# Tuning a minibinder against a DUF86 protein

The target, a DUF86 domain-containing protein from a Clostridiales bacterium: MKQADRTIIEKMIGYCDQISAMMERFGRDLESFRQDKAYQYAVSMCILQIGELINRLSPEVMETNVQVPWRLIRAMRNVFAHDYDRTKPLTVWQTITEDIPALRAQLLSMLDEESDTRQ

The starting design, a 64-residue minibinder: KKFRYLRFLLGENLDHYLDYLEEQVSSPDYTEEIQAELDEFKEIREEYEALKAEMEEEEEEEEE

The two are predicted to dock like this:
């Protein structure tokens, strides 16, 4: 994996971690998320940045890591950016509580596969 | 693993986004880039519907 691709993956993990930090600070519950527009905007910016970073990855990384649905995540970014005002807080909440942790785990596995023999 | 809720986030607005792309292809603002995006999102909708059907089958199996 090229250094530029590694840096991009590390940035994506960083945004996943910022989402987790916001949940820890502002409340790990739907009601807190639904009531706070600043919380919603901050999380949504992280989601958009994760999707945008995929556009910068080398095609080779995406072709060798098909367990990640790169195409769906990129499509999600386009739809989310275009129709943000139609997106319900519950839908975003489900994304950050379930999908984002799963994505983070895959991104970490991609980095560890090259530099660590830990299982 | 499976990114089910990214699929739901996409699917909630997917048809609306496709309607928008269809309107742009039929408009004076037509571009080859918009046509290519429409073709891509039709494929994405097929993939989304397949995953949605898999989820509905899994839910039925779990109700036992």
């Amino acid at each position: 994996m090229k250094q530029a691709d590694r840096t991009i993956i590390e940035k994506m993990i960083g945004y996943c971690d910022q989402i987790s930090a916001m949940m820890e600070r502002f409340g790990r519950d739907l009601e807190s998320f639904r009531q706070d527009k600043a919380y919603q905007y901050a999380v949504s910016m992280c989601i958009l940045q994760i999707g945008e970073l995929i556009n910068r990855l080398s095609p080779e990384v995406m072709e060798t890591n098909v367990q990640v649905p790169w195409r769906l995540i990129r499509a999600m970014r386009n739809v989310f950016a275009h129709d943000y005002d139609r997106t319900k807080p519950l839908t975003v909440w489900q994304t950050i509580t379930e999908d984002i942790p799963a994505l983070r785990a895959q991104l970490l596995s991609m980095l560890d596969e090259e530099s660590d023999t830990r299982q | 693993k499976k990114f089910r809720y990214l699929r739901f986030l996409l699917g909630e607005n997917l048809d609306h986004y496709l309607d928008y792309l269809e309107e742009q292809v039929s408009s004076p603002d037509y571009t080859e880039e918009i046509q290519a995006e429409l073709d891509e999102f039709k494929e994405i909708r097929e993939e989304y519907e397949a995953l949605k059907a898999e989820m509905e089958e899994e839910e039925e199996e779990e109700e036992e």

The site is a largely helical surface on the target, where hydrophobic residues such as L72, M76, V79 and L103 lie among charged ones such as R71, D83 and D99. The binder meets it with two helices and an N-terminal loop. All structures and changes in binding here are computed, not measured.

Each round makes substitutions in the parent sequence, the best design so far. Substituted positions always belong to the binder.

## Round 1: F3M, L9H, N13H

Q: Loop residue F3 rests on target P69, D99, A102 and L103. In helix 1, L9 lies against target M76 and F80, and N13 hydrogen-bonds to target T87. What do F3M, L9H and N13H do?

A: Predicted affinity is lower, so the parent stays. The complex cannot be modelled with confidence, leaving the new contacts unknown. A polar histidine may suit L9's greasy surroundings poorly, but any of the three could be responsible.

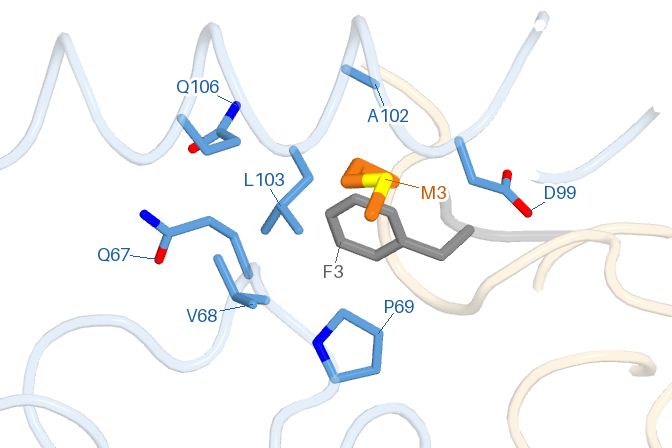
F3M near target P69, D99, A102 and L103, with the old side chain gray, the new one orange and target residues blue. Only one of the repeated predictions is pictured each time, with dashes for its possible hydrogen bonds; the text goes by what most predictions agree on, which may be fewer bonds.

## Round 2: R7Y

Q: R7, in helix 1, only grazes target L72 and D99. How does R7Y fare?

A: It raises predicted affinity and joins the parent sequence. Y7 packs against target L72, and binder Y5 gains packing on target T95 and D99, though a few other contacts slip. An uncharged side chain probably makes a better neighbor for that leucine than arginine does.

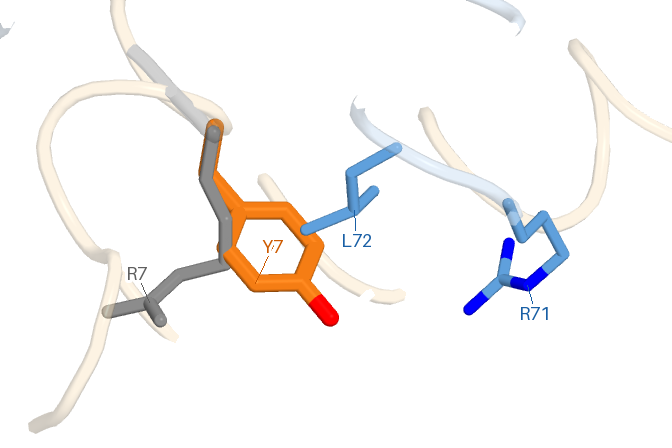
R7Y beside target R71 and L72.

## Round 3: L6F, H16N, I44V

Q: L6 sits on target L72, M76 and T95, while H16 hydrogen-bonds to target D83 and leans on R86. In helix 2, I44 touches target L72. What follows from L6F, H16N and I44V?

A: Predicted affinity is higher, and all three carry forward. F6 keeps leucine's contacts and also reaches target I73, D99, I100 and L103. N16 has little contact, and V44 settles on target A75. The ring filling a hydrophobic pocket is a plausible explanation, though it is not tested alone.

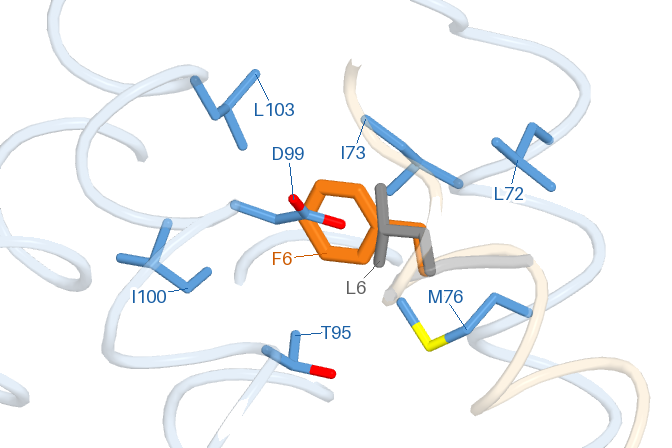
L6F among target L72, I73, M76, I100 and L103.

## Round 4: N13L, F41M, E47N

Q: N13 touches target D83 and hydrogen-bonds to T87. In helix 2, F41 covers target A75, N78 and V79, and E47 forms a salt bridge with target R71. What about N13L, F41M and E47N?

A: Predicted affinity is much lower, and the parent stands. L13 trades the hydrogen bond for packing on target V79, F80 and T87. M41 only brushes target N78, and N47 holds no lasting contact. Losing both an aromatic surface and a charge pair likely outweighs anything the leucine adds.

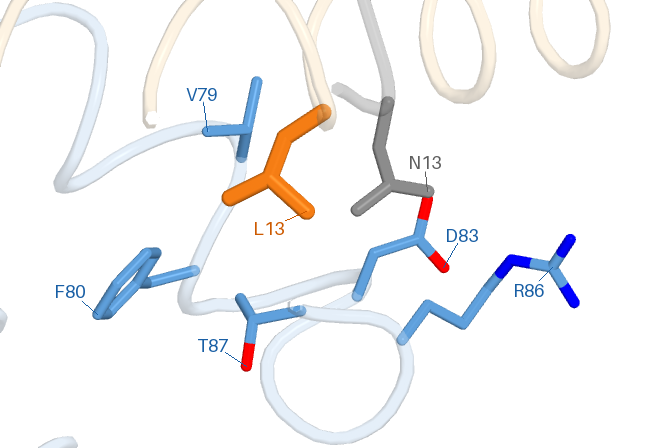
N13L near target V79, F80, D83 and T87.

## Round 5: R4K, E12D, E47Y

Q: R4's backbone hydrogen-bonds to target D99, E12 hydrogen-bonds to target T91 and the K88 backbone, and E47 pairs with target R71. How do R4K, E12D and E47Y play out?

A: The set is dropped, with far lower predicted affinity. K4 and D12 preserve those hydrogen bonds, but Y47 has no steady partner, and binder F41 loses touch with target N78. Two large falls now share the removal of the acid at 47, which suggests that it matters.

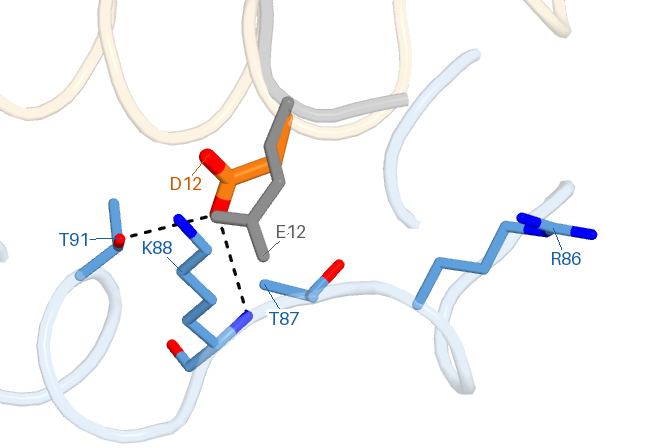
E12D beside target T87, K88 and T91.

## Round 6: F8H

Q: F8, in helix 1, makes only glancing contact with target T91. Does F8H make a difference?

A: Predicted affinity is about the same, so F8 remains. H8 is just as loosely engaged with target T91, and this position seems to contribute little with either ring.

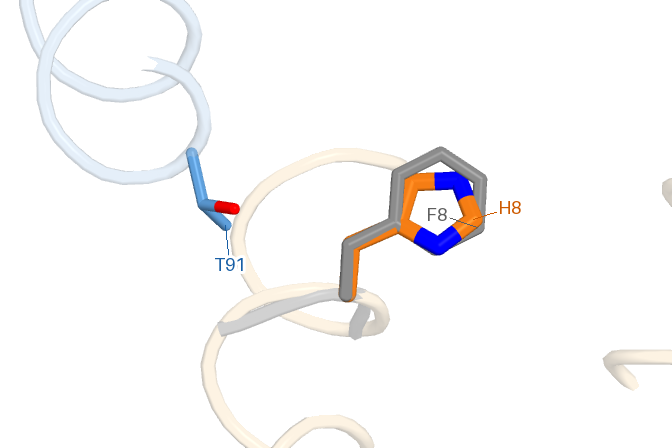
F8H near target T91.

## Round 7: F3K, Y5H, Y20S

Q: F3 lies on the target's P69, A102 and L103 patch. Y5 spans target Q94, T95, E98 and D99, and Y20 rests on target H82. Where do F3K, Y5H and Y20S lead?

A: They lead to lower predicted affinity, and none is kept. K3 leaves the patch and just skims target Q106. H5 moves over to target P69, A102 and Q106, while S20 hardly reaches target H82. The N-terminal end has shifted, perhaps because lysine cannot replace phenylalanine as a hydrophobic anchor.

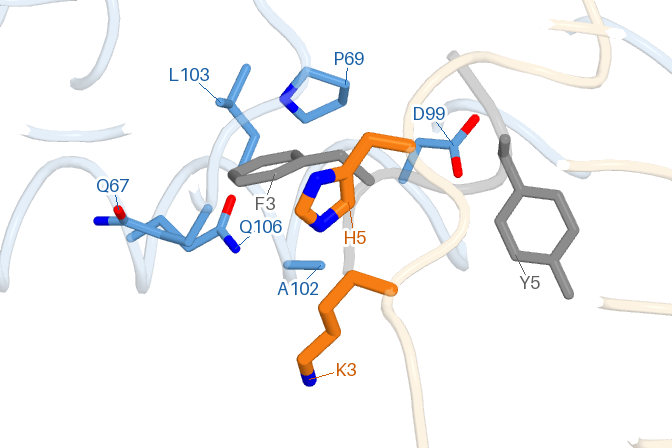
Y5H and F3K near target P69, A102, L103 and Q106, with the old binder laid onto the new pose.

## Round 8: Y7V, N13G, E40D

Q: Y7 packs on target L72, N13 contacts target D83 and T87, and E40, in helix 2, is barely within reach of target R71. What comes of Y7V, N13G and E40D?

A: Predicted affinity rises, making this the new parent sequence. D40 forms a salt bridge with target R71. V7 and G13 have only faint contacts, but binder F3 picks up target V68 and binder L10 picks up target L72. The charge pair may help, as may the room left by smaller side chains; their shares cannot be separated.

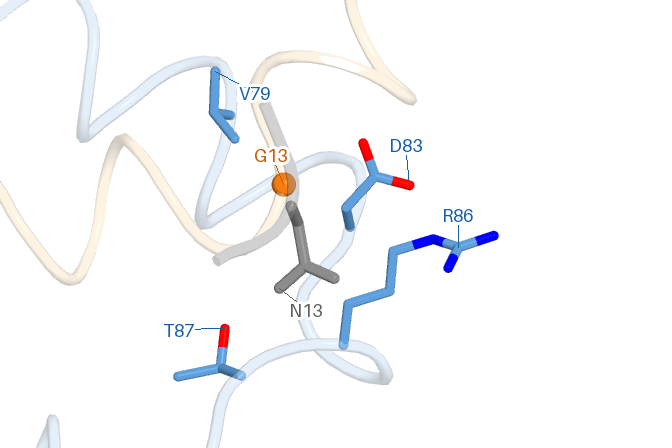
N13G near target V79, D83, R86 and T87.

## Round 9: V44A

Q: V44 sits against target A75. What is the effect of V44A?

A: Alanine gives lower predicted affinity, so valine stays. A44 only just reaches target R71, L72 and A75. Binder F41 regains target V79, but that apparently cannot make up for the lost packing. A single methyl group seems too small here.

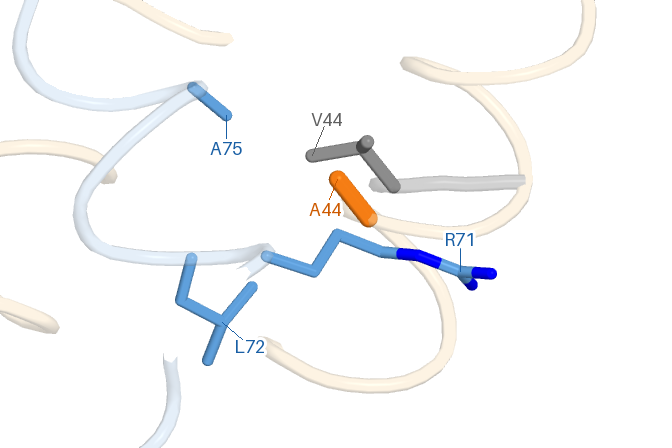
V44A facing target R71, L72 and A75.

## Round 10: K1S, Y5H, L51K

Q: K1 has no stable target contact, Y5 lies across target Q94, T95, E98 and D99, and L51, in helix 2, grazes target L72. How do K1S, Y5H and L51K do?

A: Predicted affinity is higher, and the parent takes all three. H5 keeps tyrosine's packing and backbone hydrogen bond while adding a side-chain hydrogen bond to target D99. K51 packs on target L72, presumably through its carbon chain, and S1 stays free. Either new contact could help. Y5H also appeared in round 7, so that loss probably came from the substitutions accompanying it.

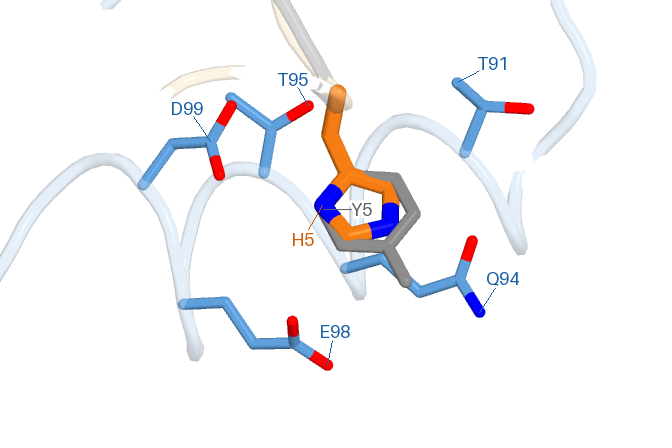
Y5H beside target Q94, T95, E98 and D99.

## Round 11: E47D

Q: In this parent, E47 packs against target R71 and L72. What happens with E47D?

A: Predicted affinity is essentially unchanged, and E47 is retained. D47 makes a salt bridge with target R71, hinting that negative charge counts for more here than side-chain length.

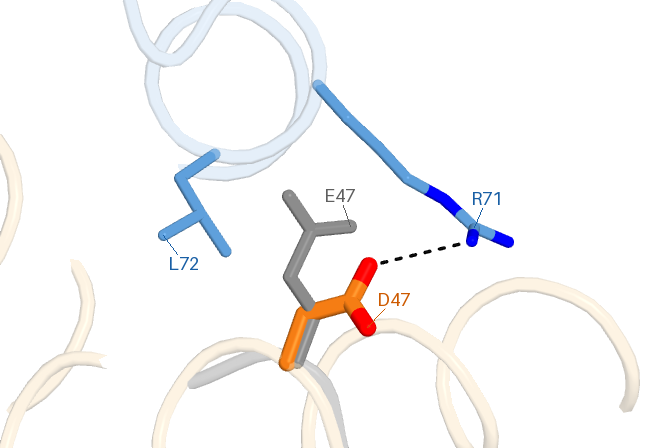
E47D next to target R71 and L72.

## Round 12: K2E, D15E, K42L

Q: K2 in the loop, D15 in helix 1 and K42 in helix 2 have no steady hold on the target. What do K2E, D15E and K42L bring?

A: There is no real change in predicted affinity, and the parent stays. None of the new side chains engages the target, which probably explains why even a charge reversal goes unnoticed.

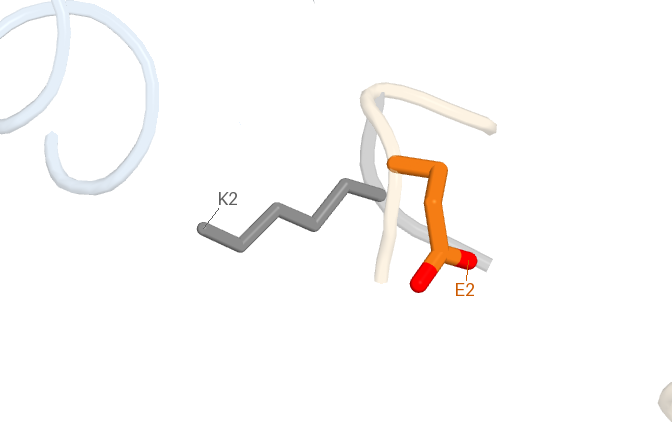
K2E, with no target residue close enough to draw.

## Round 13: D15E, E23R, E57A

Q: D15, its helix-mate E23, and E57 in helix 2 all lack lasting target contacts. Do D15E, E23R and E57A shift anything?

A: Predicted affinity holds level, and the set is not adopted. The replacements also stay off the target, so making the binder less negative at these distant spots seems to offer nothing.

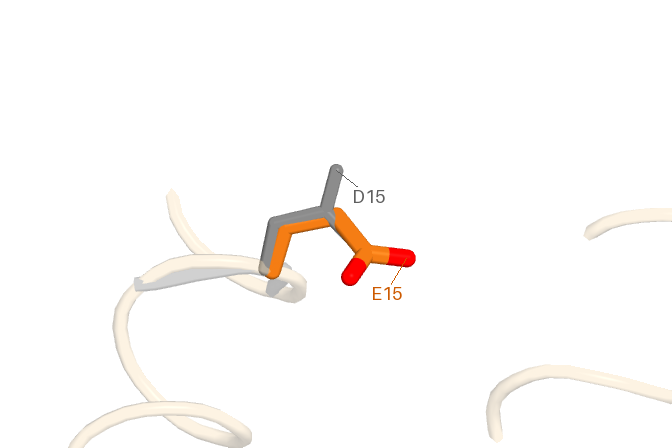
D15E, with no target residue near enough to show.

## Round 14: K42L

Q: K42 has no regular partner on the target. How does K42L fare alone?

A: As in round 12, predicted affinity stays put, and lysine remains. L42 finds no target surface to pack against.

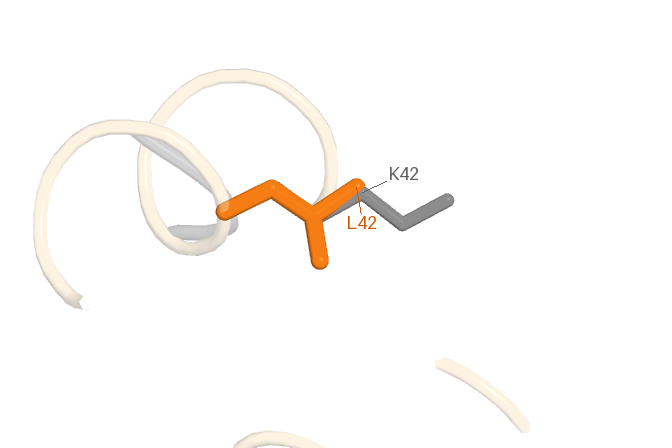
K42L, with no target residue in drawing range.

## Round 15: E64Q

Q: E64, at the binder's C-terminus, makes no consistent target contact. What does E64Q do?

A: Predicted affinity is much the same, leaving the parent as it is. Q64 is equally unattached, so the tail's charge appears unimportant here.

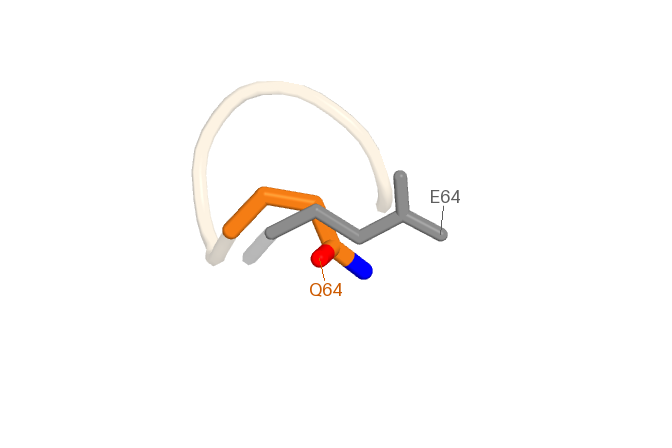
E64Q, with no target residue close enough to appear.

## Round 16: F8W, L10V, Y48L

Q: F8 skims target T91, and Y48, in helix 2, skims target L72. L10, in helix 1, packs on target L72, A75, M76 and V79. What is the result of F8W, L10V and Y48L?

A: Predicted affinity falls sharply, and all three are discarded. W8 stays peripheral and L48 packs on target L72, but V10 keeps only target M76. Binder F6 also loses target L103. The likeliest cause is that valine is too short to span this hydrophobic surface, though the other two may contribute.

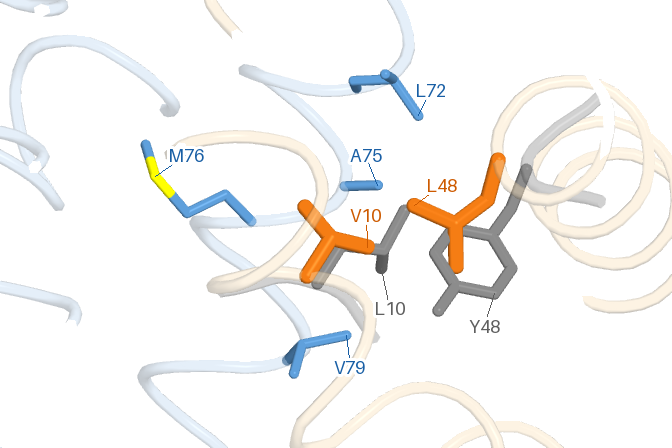
L10V and Y48L around target L72, A75, M76 and V79.

## Round 17: F3Y, G13R, E47K

Q: F3 packs on target V68, P69, A102 and L103, G13 hardly contacts target V79 and D83, and E47 lies against target R71 and L72. What about F3Y, G13R and E47K?

A: Predicted affinity is lower, so the parent is kept. Y3 holds the patch and adds a hydrogen bond to the target A102 backbone. R13 packs on target V79, D83 and R86, while binder E12 and N16 each lose a hydrogen bond. K47 puts a positive charge beside target R71. Repulsion there and crowding at 13 are both reasonable suspects.

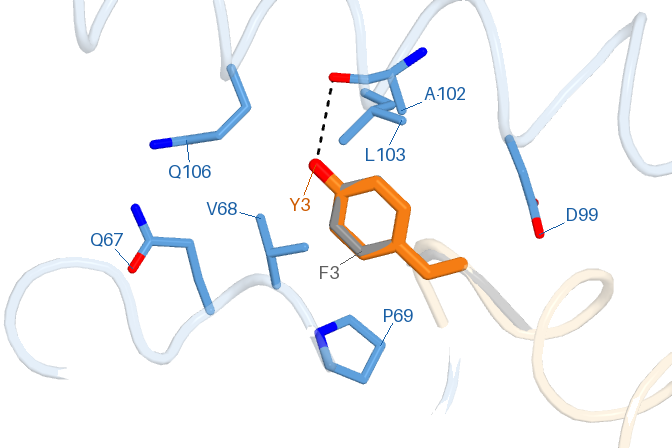
F3Y near target V68, P69, A102 and L103.

## The resulting design

The best design overall is the parent sequence from round 10: SKFRHFVFLLGEGLDNYLDYLEEQVSSPDYTEEIQAELDDFKEVREEYEAKKAEMEEEEEEEEE

It differs from the start by K1S, Y5H, L6F, R7V, N13G, H16N, E40D, I44V and L51K. Its predicted affinity is far higher, and its interface is modelled with confidence.

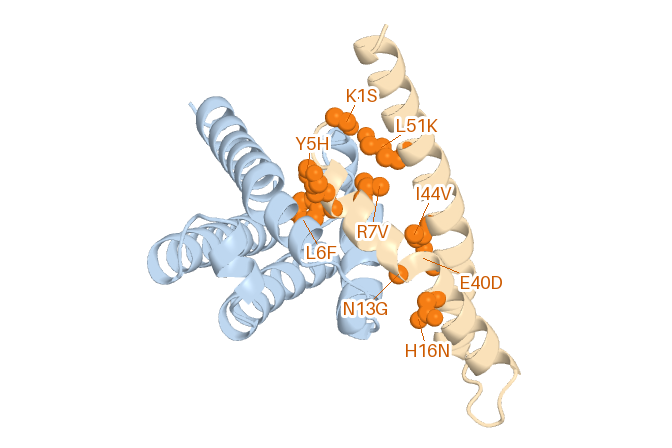
The whole final complex, with the target pale blue, the binder pale orange and side chains that differ from the start as orange spheres.

## What this target wants

The predictions favor a hydrophobic core: binder F3 on the target's P69 and L103 patch, F6 among target I73, M76 and I100, L9 on target M76 and F80, and L10 reaching from target L72 to V79. Binder F41 and V44 cover target A75, with Y17 and Y20 alongside on target H82.

Around that core, they favor polar partners: binder H5 for target D99, E12 for target K88 and T91, and N16 for target D83 and R86. Target R71 draws a cluster of acids at binder positions 40, 43 and 47, and either aspartate or glutamate serves at 47.

Avoid alanine at binder position 44. Other warnings are less certain because they come from combined substitutions: removing the acid at 47, shortening L10, replacing F3, L9 or F41, and putting bulky residues at 13 all accompany lower predicted affinity. Changes confined to positions away from the target make little predicted difference.